The target is a putative bacteriophage protein from Buttiauxella gaviniae, or possibly one domain of it: MKFTMRKKRDWKAWFEVGVFKRVVVLRNHEINRWQIMGLCATGAPVFIEAARGKCQIRAWTDFNQLALFLEAIGVQRYEVHNKATVSA

The starting binder is a nanobody, numbered sequentially along its chain rather than by an antibody scheme: EVQLQASGGGLVQAGGSLRLSCAASRSISSFFIMGWYRQAPGKQRELVASITNDGRTIYPDSVKGRFAISRDNAENTVYLQMNSLKPEDTAVYYCNTMGKTGEDFWGQGTQVTVSS

The site spans a helical stretch of the target bearing Asp10, Ala13, Trp14 and Val17, along with nearby loops and strands. The binder's CDR2 lies against this helix, while CDR1 reaches target Trp14, Val19, Cys40 and Thr42. CDR3 meets target Thr4, Arg6, Trp14, Thr42 and Val46, and the framework adds contacts to target Arg6, Arg9, Asp10 and Ala51. All structures and binding changes here are computed, not measured in a laboratory. Each design is compared with the baseline, the best design up to that point, and every replacement is in the binder.

The first design combines Asn53→Asp and Ile58→Val in CDR2, which, per the model, probably enhances recognition of the target. Neither residue at 53 makes steady contact. Val58 is a carbon smaller than isoleucine but covers the same nonpolar patch of target Ala13, Trp14 and Val17, and framework Gln44 now rests against target Lys7. Neither replacement can be credited alone, and both enter the baseline.

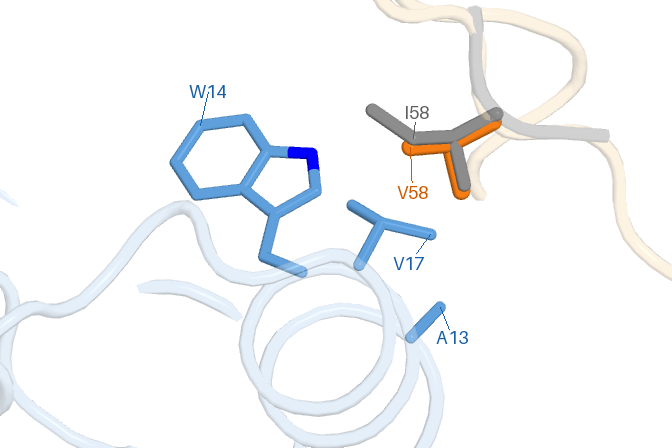
Ile58→Val beside target Ala13, Trp14 and Val17, with the old side chain gray, the new one orange and target residues blue. The close-ups each come from a single predicted structure, whose polar contacts are dashed; the text follows the consensus of the predictions, so the two can differ.

Here's what Ile33→Val with Val58→Arg is predicted to do: it lowers affinity sharply. The model can no longer place the binder reliably. In the baseline, CDR1's Ile33 lies against target Trp14 and Val19. Shortening it could loosen that fit, and a long, charged arginine seems ill suited to the nonpolar patch under position 58. Either or both may be responsible, and the baseline stays.

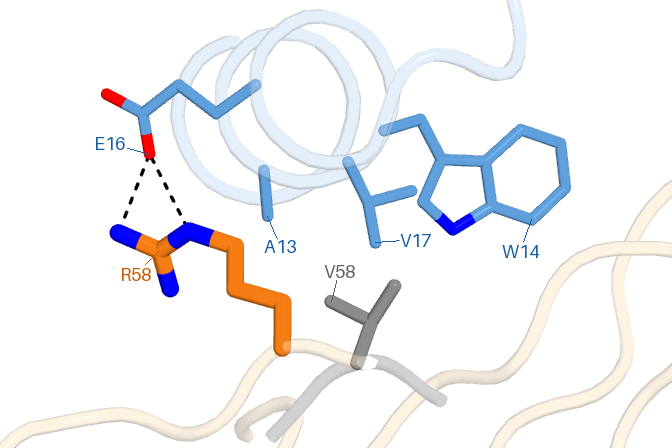
Val58→Arg near target Ala13, Trp14, Glu16 and Val17.

The Glu103→Arg variant is expected to keep its affinity. Both side chains at this CDR3 position merely graze target Thr4, which probably explains why even a charge reversal matters so little. It is not carried forward.

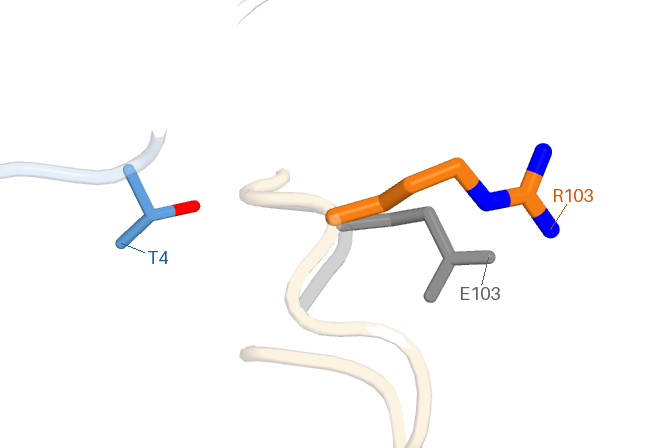
Glu103→Arg beside target Thr4.

The computed verdict on Phe32→Trp with Val58→Leu is greatly reduced binding. No dependable binding arrangement emerges. CDR1's Phe32 normally sits against target Cys40 and Thr42, where tryptophan may be too bulky. Leucine, though nonpolar, branches farther from the backbone than valine and may fit the target's helix poorly. The two effects cannot be separated, and both replacements are dropped.

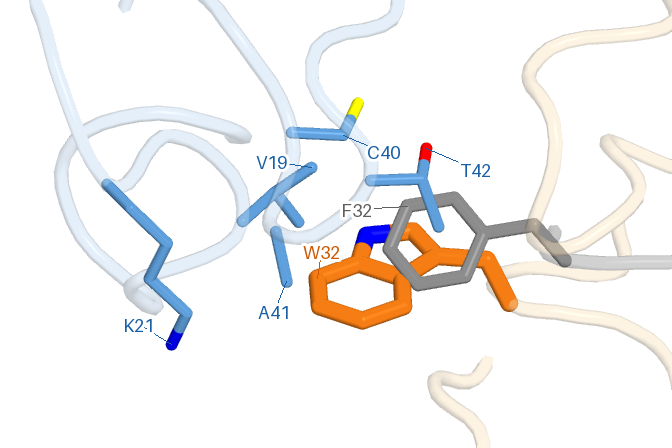
Phe32→Trp among target Val19, Lys21, Cys40, Ala41 and Thr42.

Per the model, Thr101→Glu probably leaves recognition intact. This CDR3 threonine only brushes target Ala44 and Pro45, and glutamate brushes just Ala44. The added charge seems to find little to attract or repel, and the baseline is unchanged.

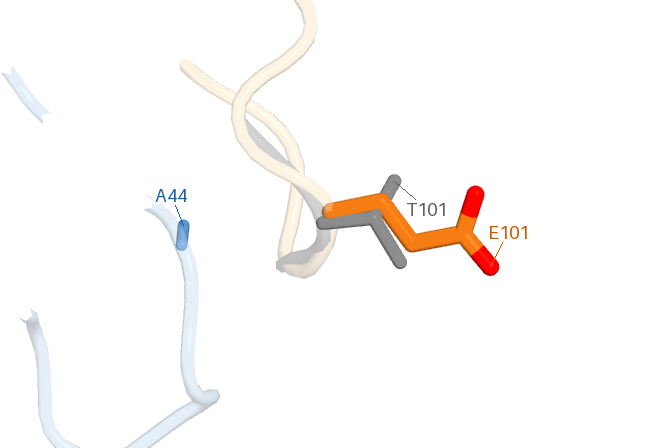
Thr101→Glu beside target Ala44.

Pairing Ile33→Leu with Glu103→Gln lowers predicted affinity steeply. Leu33 retains target Trp14 but loses Val19, which binder Phe32 picks up. In the framework, Gln44 lets go of target Lys7 and Ala51, and Leu47 loses its backbone hydrogen bond to target Asp10. Since position 103 still scarcely meets the target and tolerated arginine, altered branching at 33 is the likelier cause, though it is not tested alone. The pair is discarded.

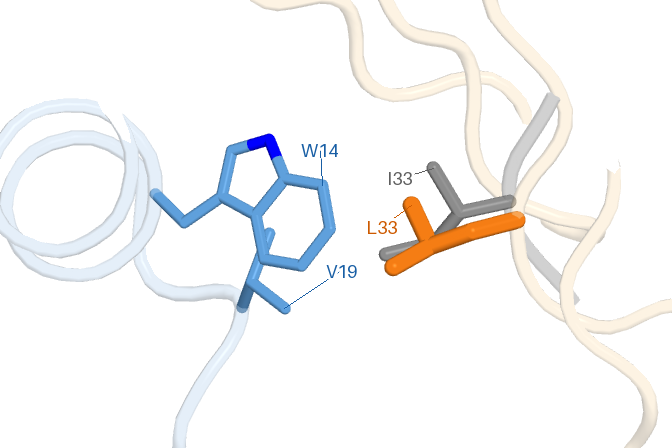
Ile33→Leu beside target Trp14 and Val19.

The Ser50→Lys variant is predicted to lose much of its affinity. CDR2's small Ser50 hydrogen-bonds to target Trp14, whose ring NH is a natural donor for a hydroxyl. With lysine, the model finds no convincing complex, plausibly because a long, charged side chain neither fits here nor accepts that bond. Serine stays.

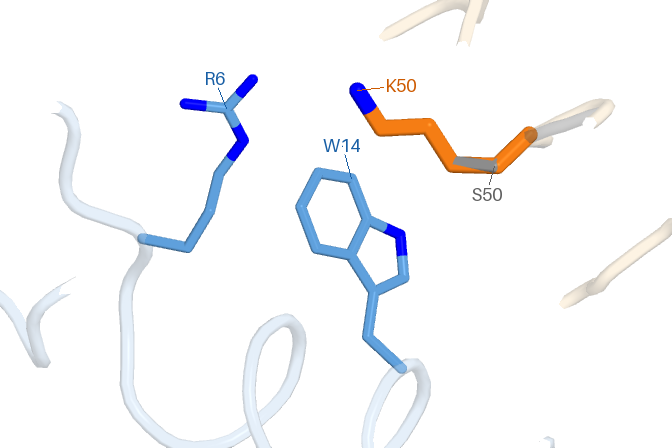
Ser50→Lys near target Arg6 and Trp14, with the variant laid onto the earlier design's pose.

The modelled verdict on Asn96→Lys is far weaker binding. Asn96 in CDR3 hydrogen-bonds to target Arg6, which binder Tyr37 and Asp104 also hold. Lysine would swap a hydrogen-bond acceptor for a positive charge beside that arginine, a likely reason why the binder's placement becomes uncertain. Asparagine is retained.

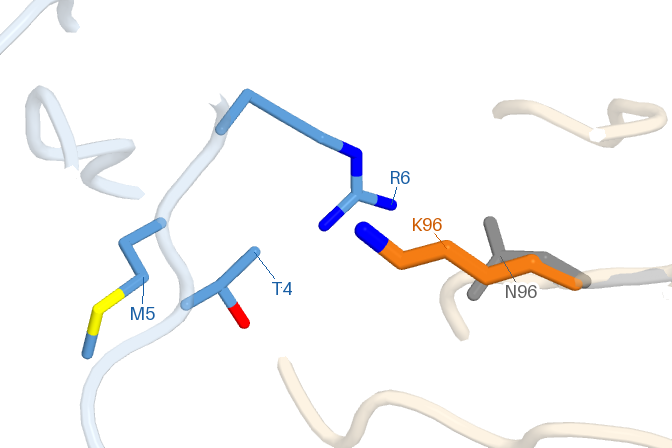
Asn96→Lys near target Thr4, Met5 and Arg6, with the variant superimposed on the earlier design's pose.

According to the model, Ser50→Val probably impairs recognition. Valine has no hydroxyl to offer target Trp14 and leans on target Val17 instead, as binder Thr52 and Arg56 now do. Binder Tyr37 takes over hydrogen bonding to Trp14, but Gln44 loses target Lys7 and Ala51. The new contacts apparently do not repay the rearrangement, so the baseline holds.

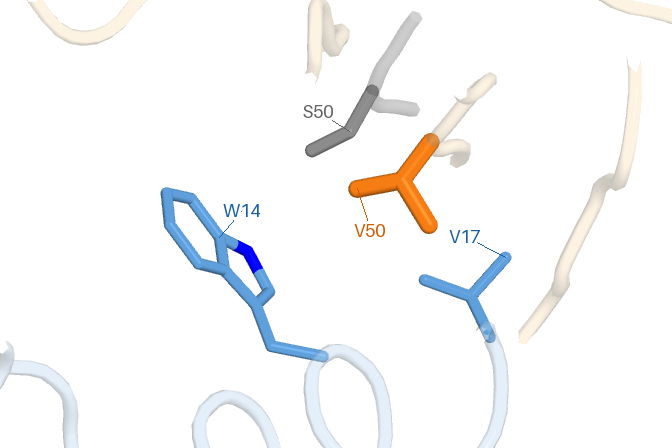
Ser50→Val beside target Trp14 and Val17.

Here's what Lys100→Phe does in the model: it lowers affinity. Both residues at this CDR3 position lie against target Thr42 and hydrogen-bond to it through their backbone. The contacts therefore do not explain the loss, and lysine stays.

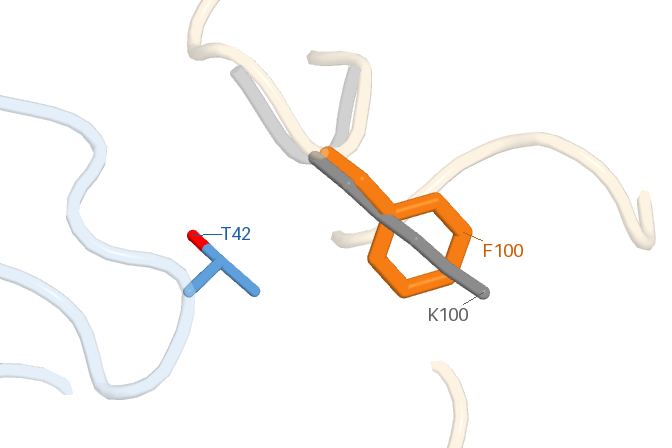
Lys100→Phe beside target Thr42.

The variant with Ser50→Ile and Gly102→Gln loses a great deal of predicted affinity. Ile50 touches target Trp14 without hydrogen-bonding to it. In CDR3, Gln102 gives up glycine's backbone hydrogen bond to target Thr4, perhaps because the loop needs glycine's flexibility. Binder Gln44 again loses target Lys7 and Ala51, and Leu47 its bond to target Asp10. Either replacement could contribute, and neither is kept.

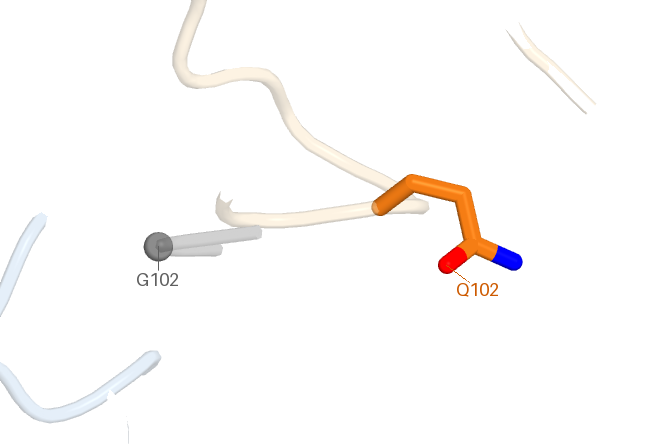
Gly102→Gln, with the old binder laid onto the new pose and no target residue close enough to draw.

The predicted verdict on Arg56→Glu is severely reduced binding. CDR2's Arg56 sits near the like charge of target Lys21, so glutamate might look attractive, yet it yields no trustworthy complex. Arginine hydrogen-bonds to the backbone of target Val17 and Gly18, presumably through their carbonyl oxygens, to which glutamate cannot donate. Those bonds seem to outweigh the nearby charge, and arginine remains.

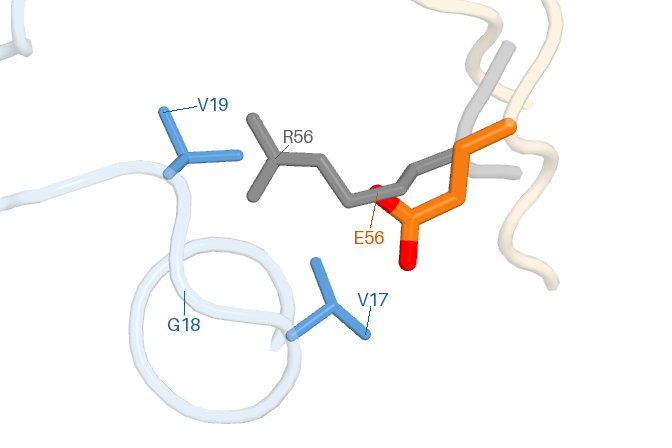
Arg56→Glu near target Val17, Gly18 and Val19, with the variant overlaid on the earlier design's pose.

Per the model, Thr52→Val probably enhances recognition. This CDR2 replacement exchanges a hydroxyl for a methyl group while preserving shape. Both residues only skim target Val19, so the contacts offer no clear explanation, although a nonpolar group may suit that neighbor better. Val52 joins the baseline.

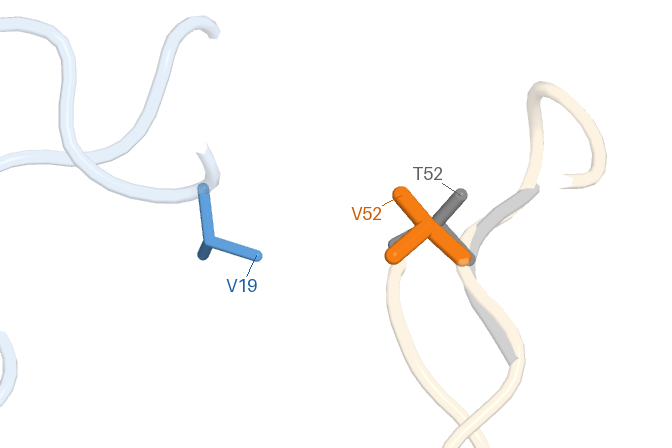
Thr52→Val beside target Val19.

Here's what Phe32→Tyr is expected to do: it leaves affinity about where it was. The ring still rests on target Cys40 and Thr42, and the added hydroxyl gains no evident partner. The baseline keeps phenylalanine.

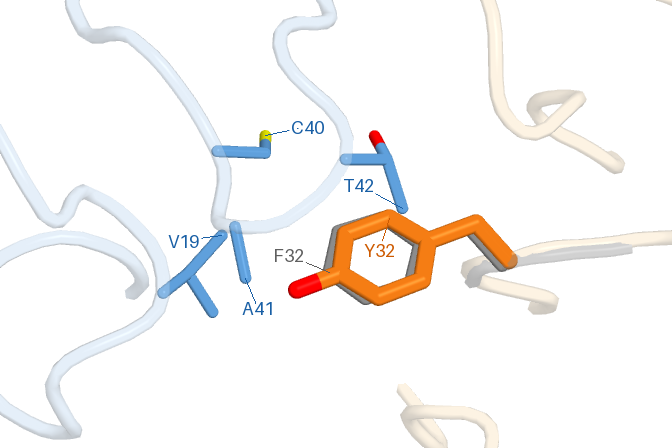
Phe32→Tyr among target Val19, Cys40, Ala41 and Thr42.

The Ser50→Phe variant suffers a large predicted loss of affinity. The ring presses against target Trp14 and Val17, but the hydrogen bond is gone. Binder Arg56 also loses its bond to target Gly18, while Gln44 and Leu47 lose their packing against target Lys7 and Asp10, respectively. As with valine, extra nonpolar contact seems a poor substitute for a small hydroxyl, so serine stays.

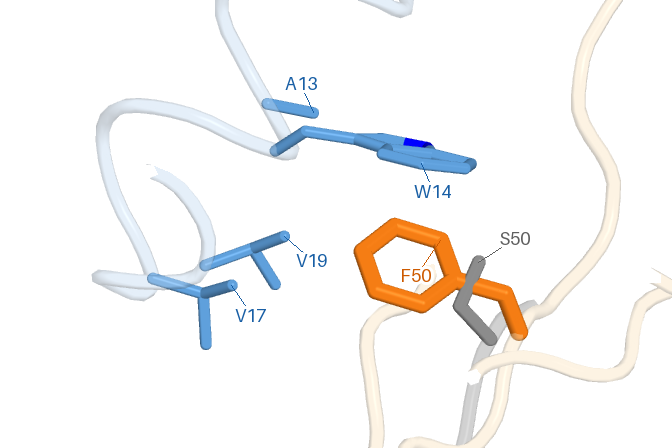
Ser50→Phe among target Ala13, Trp14, Val17 and Val19.

The computed verdict on Gly99→Thr is essentially unchanged binding. Neither residue makes lasting contact with the target, and CDR3 appears to have room for a small side chain here. The replacement is not adopted.

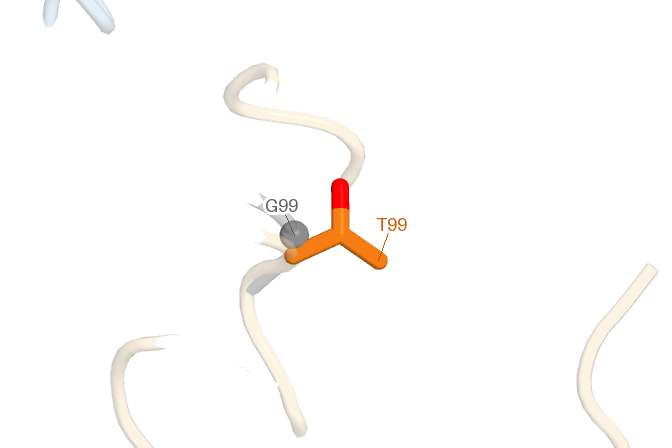
Gly99→Thr, with no target residue near enough to draw.

In the model, Phe31→Leu with Phe32→Tyr probably preserves recognition. Position 31 in CDR1 has no steady target contact before or after, and Tyr32 again covers target Cys40 and Thr42. Since tyrosine alone was neutral, leucine appears to be neutral too. The baseline stands.

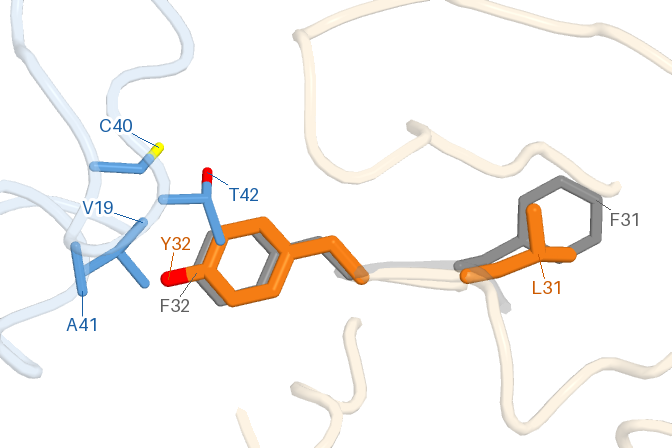
Phe31→Leu and Phe32→Tyr, shown with target Val19, Cys40, Ala41 and Thr42.

Together, Phe32→Ile and Met98→Ile keep predicted affinity roughly level. Ile32 still meets target Cys40 and Thr42, suggesting that a ring is not essential. In CDR3, Ile98 holds on to target Trp14 but trades Val46 for Thr4. Binder Ser50 gains packing against Trp14, while Ile33 loses target Val19 and Gln44 loses target Lys7. These changes may offset one another, and neither replacement is kept.

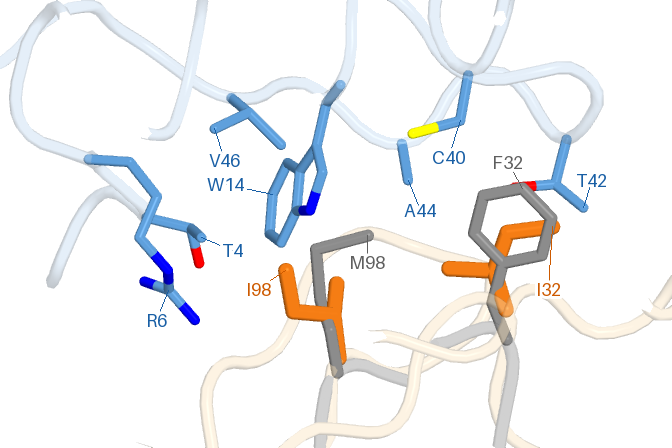
Met98→Ile and Phe32→Ile, shown with target Thr4, Arg6, Trp14, Cys40, Thr42 and Val46.

The best design overall carries Thr52→Val, Asn53→Asp and Ile58→Val. It has a confidently modelled interface and is predicted to bind far better than the starting nanobody: EVQLQASGGGLVQAGGSLRLSCAASRSISSFFIMGWYRQAPGKQRELVASIVDDGRTVYPDSVKGRFAISRDNAENTVYLQMNSLKPEDTAVYYCNTMGKTGEDFWGQGTQVTVSS

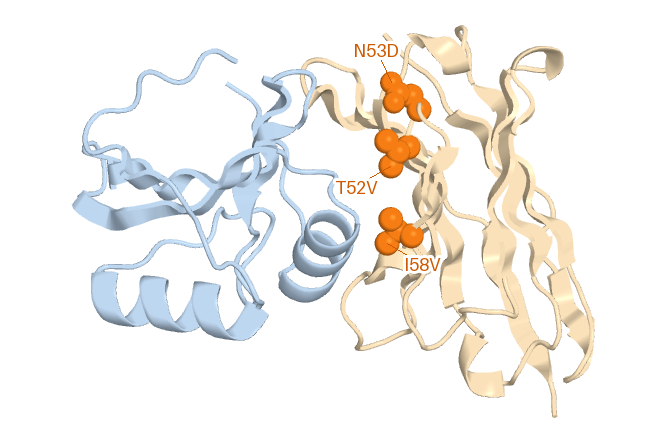
The final complex, with the target pale blue, the binder pale orange and side chains that differ from the start as orange spheres.

The predictions favor a binder that surrounds target Trp14 and its neighbors with closely fitting nonpolar side chains: isoleucine at 33, valine at 52 and 58, and methionine, or perhaps isoleucine, at 98. Against target Cys40 and Thr42, position 32 accepts phenylalanine, tyrosine or, in the one combination tried, isoleucine.

The favored polar anchors are a small Ser50 for target Trp14, a hydrogen-donating Arg56 for the backbone of target Val17 and Gly18, and Asn96 with Tyr37 and Asp104 around target Arg6. The best design also retains Lys100 at target Thr42, Gly102 at target Thr4, and the framework bonds from Gln44 to target Ala51 and Leu47 to target Asp10. Binder positions 31, 99, 101 and 103 appear more forgiving.

The model argues against larger or nonpolar residues at 50, positive charge at 96, negative charge at 56 and phenylalanine at 100. Valine or leucine at 33, arginine or leucine at 58, tryptophan at 32 and glutamine at 102 also warrant caution, though each was seen only alongside another replacement.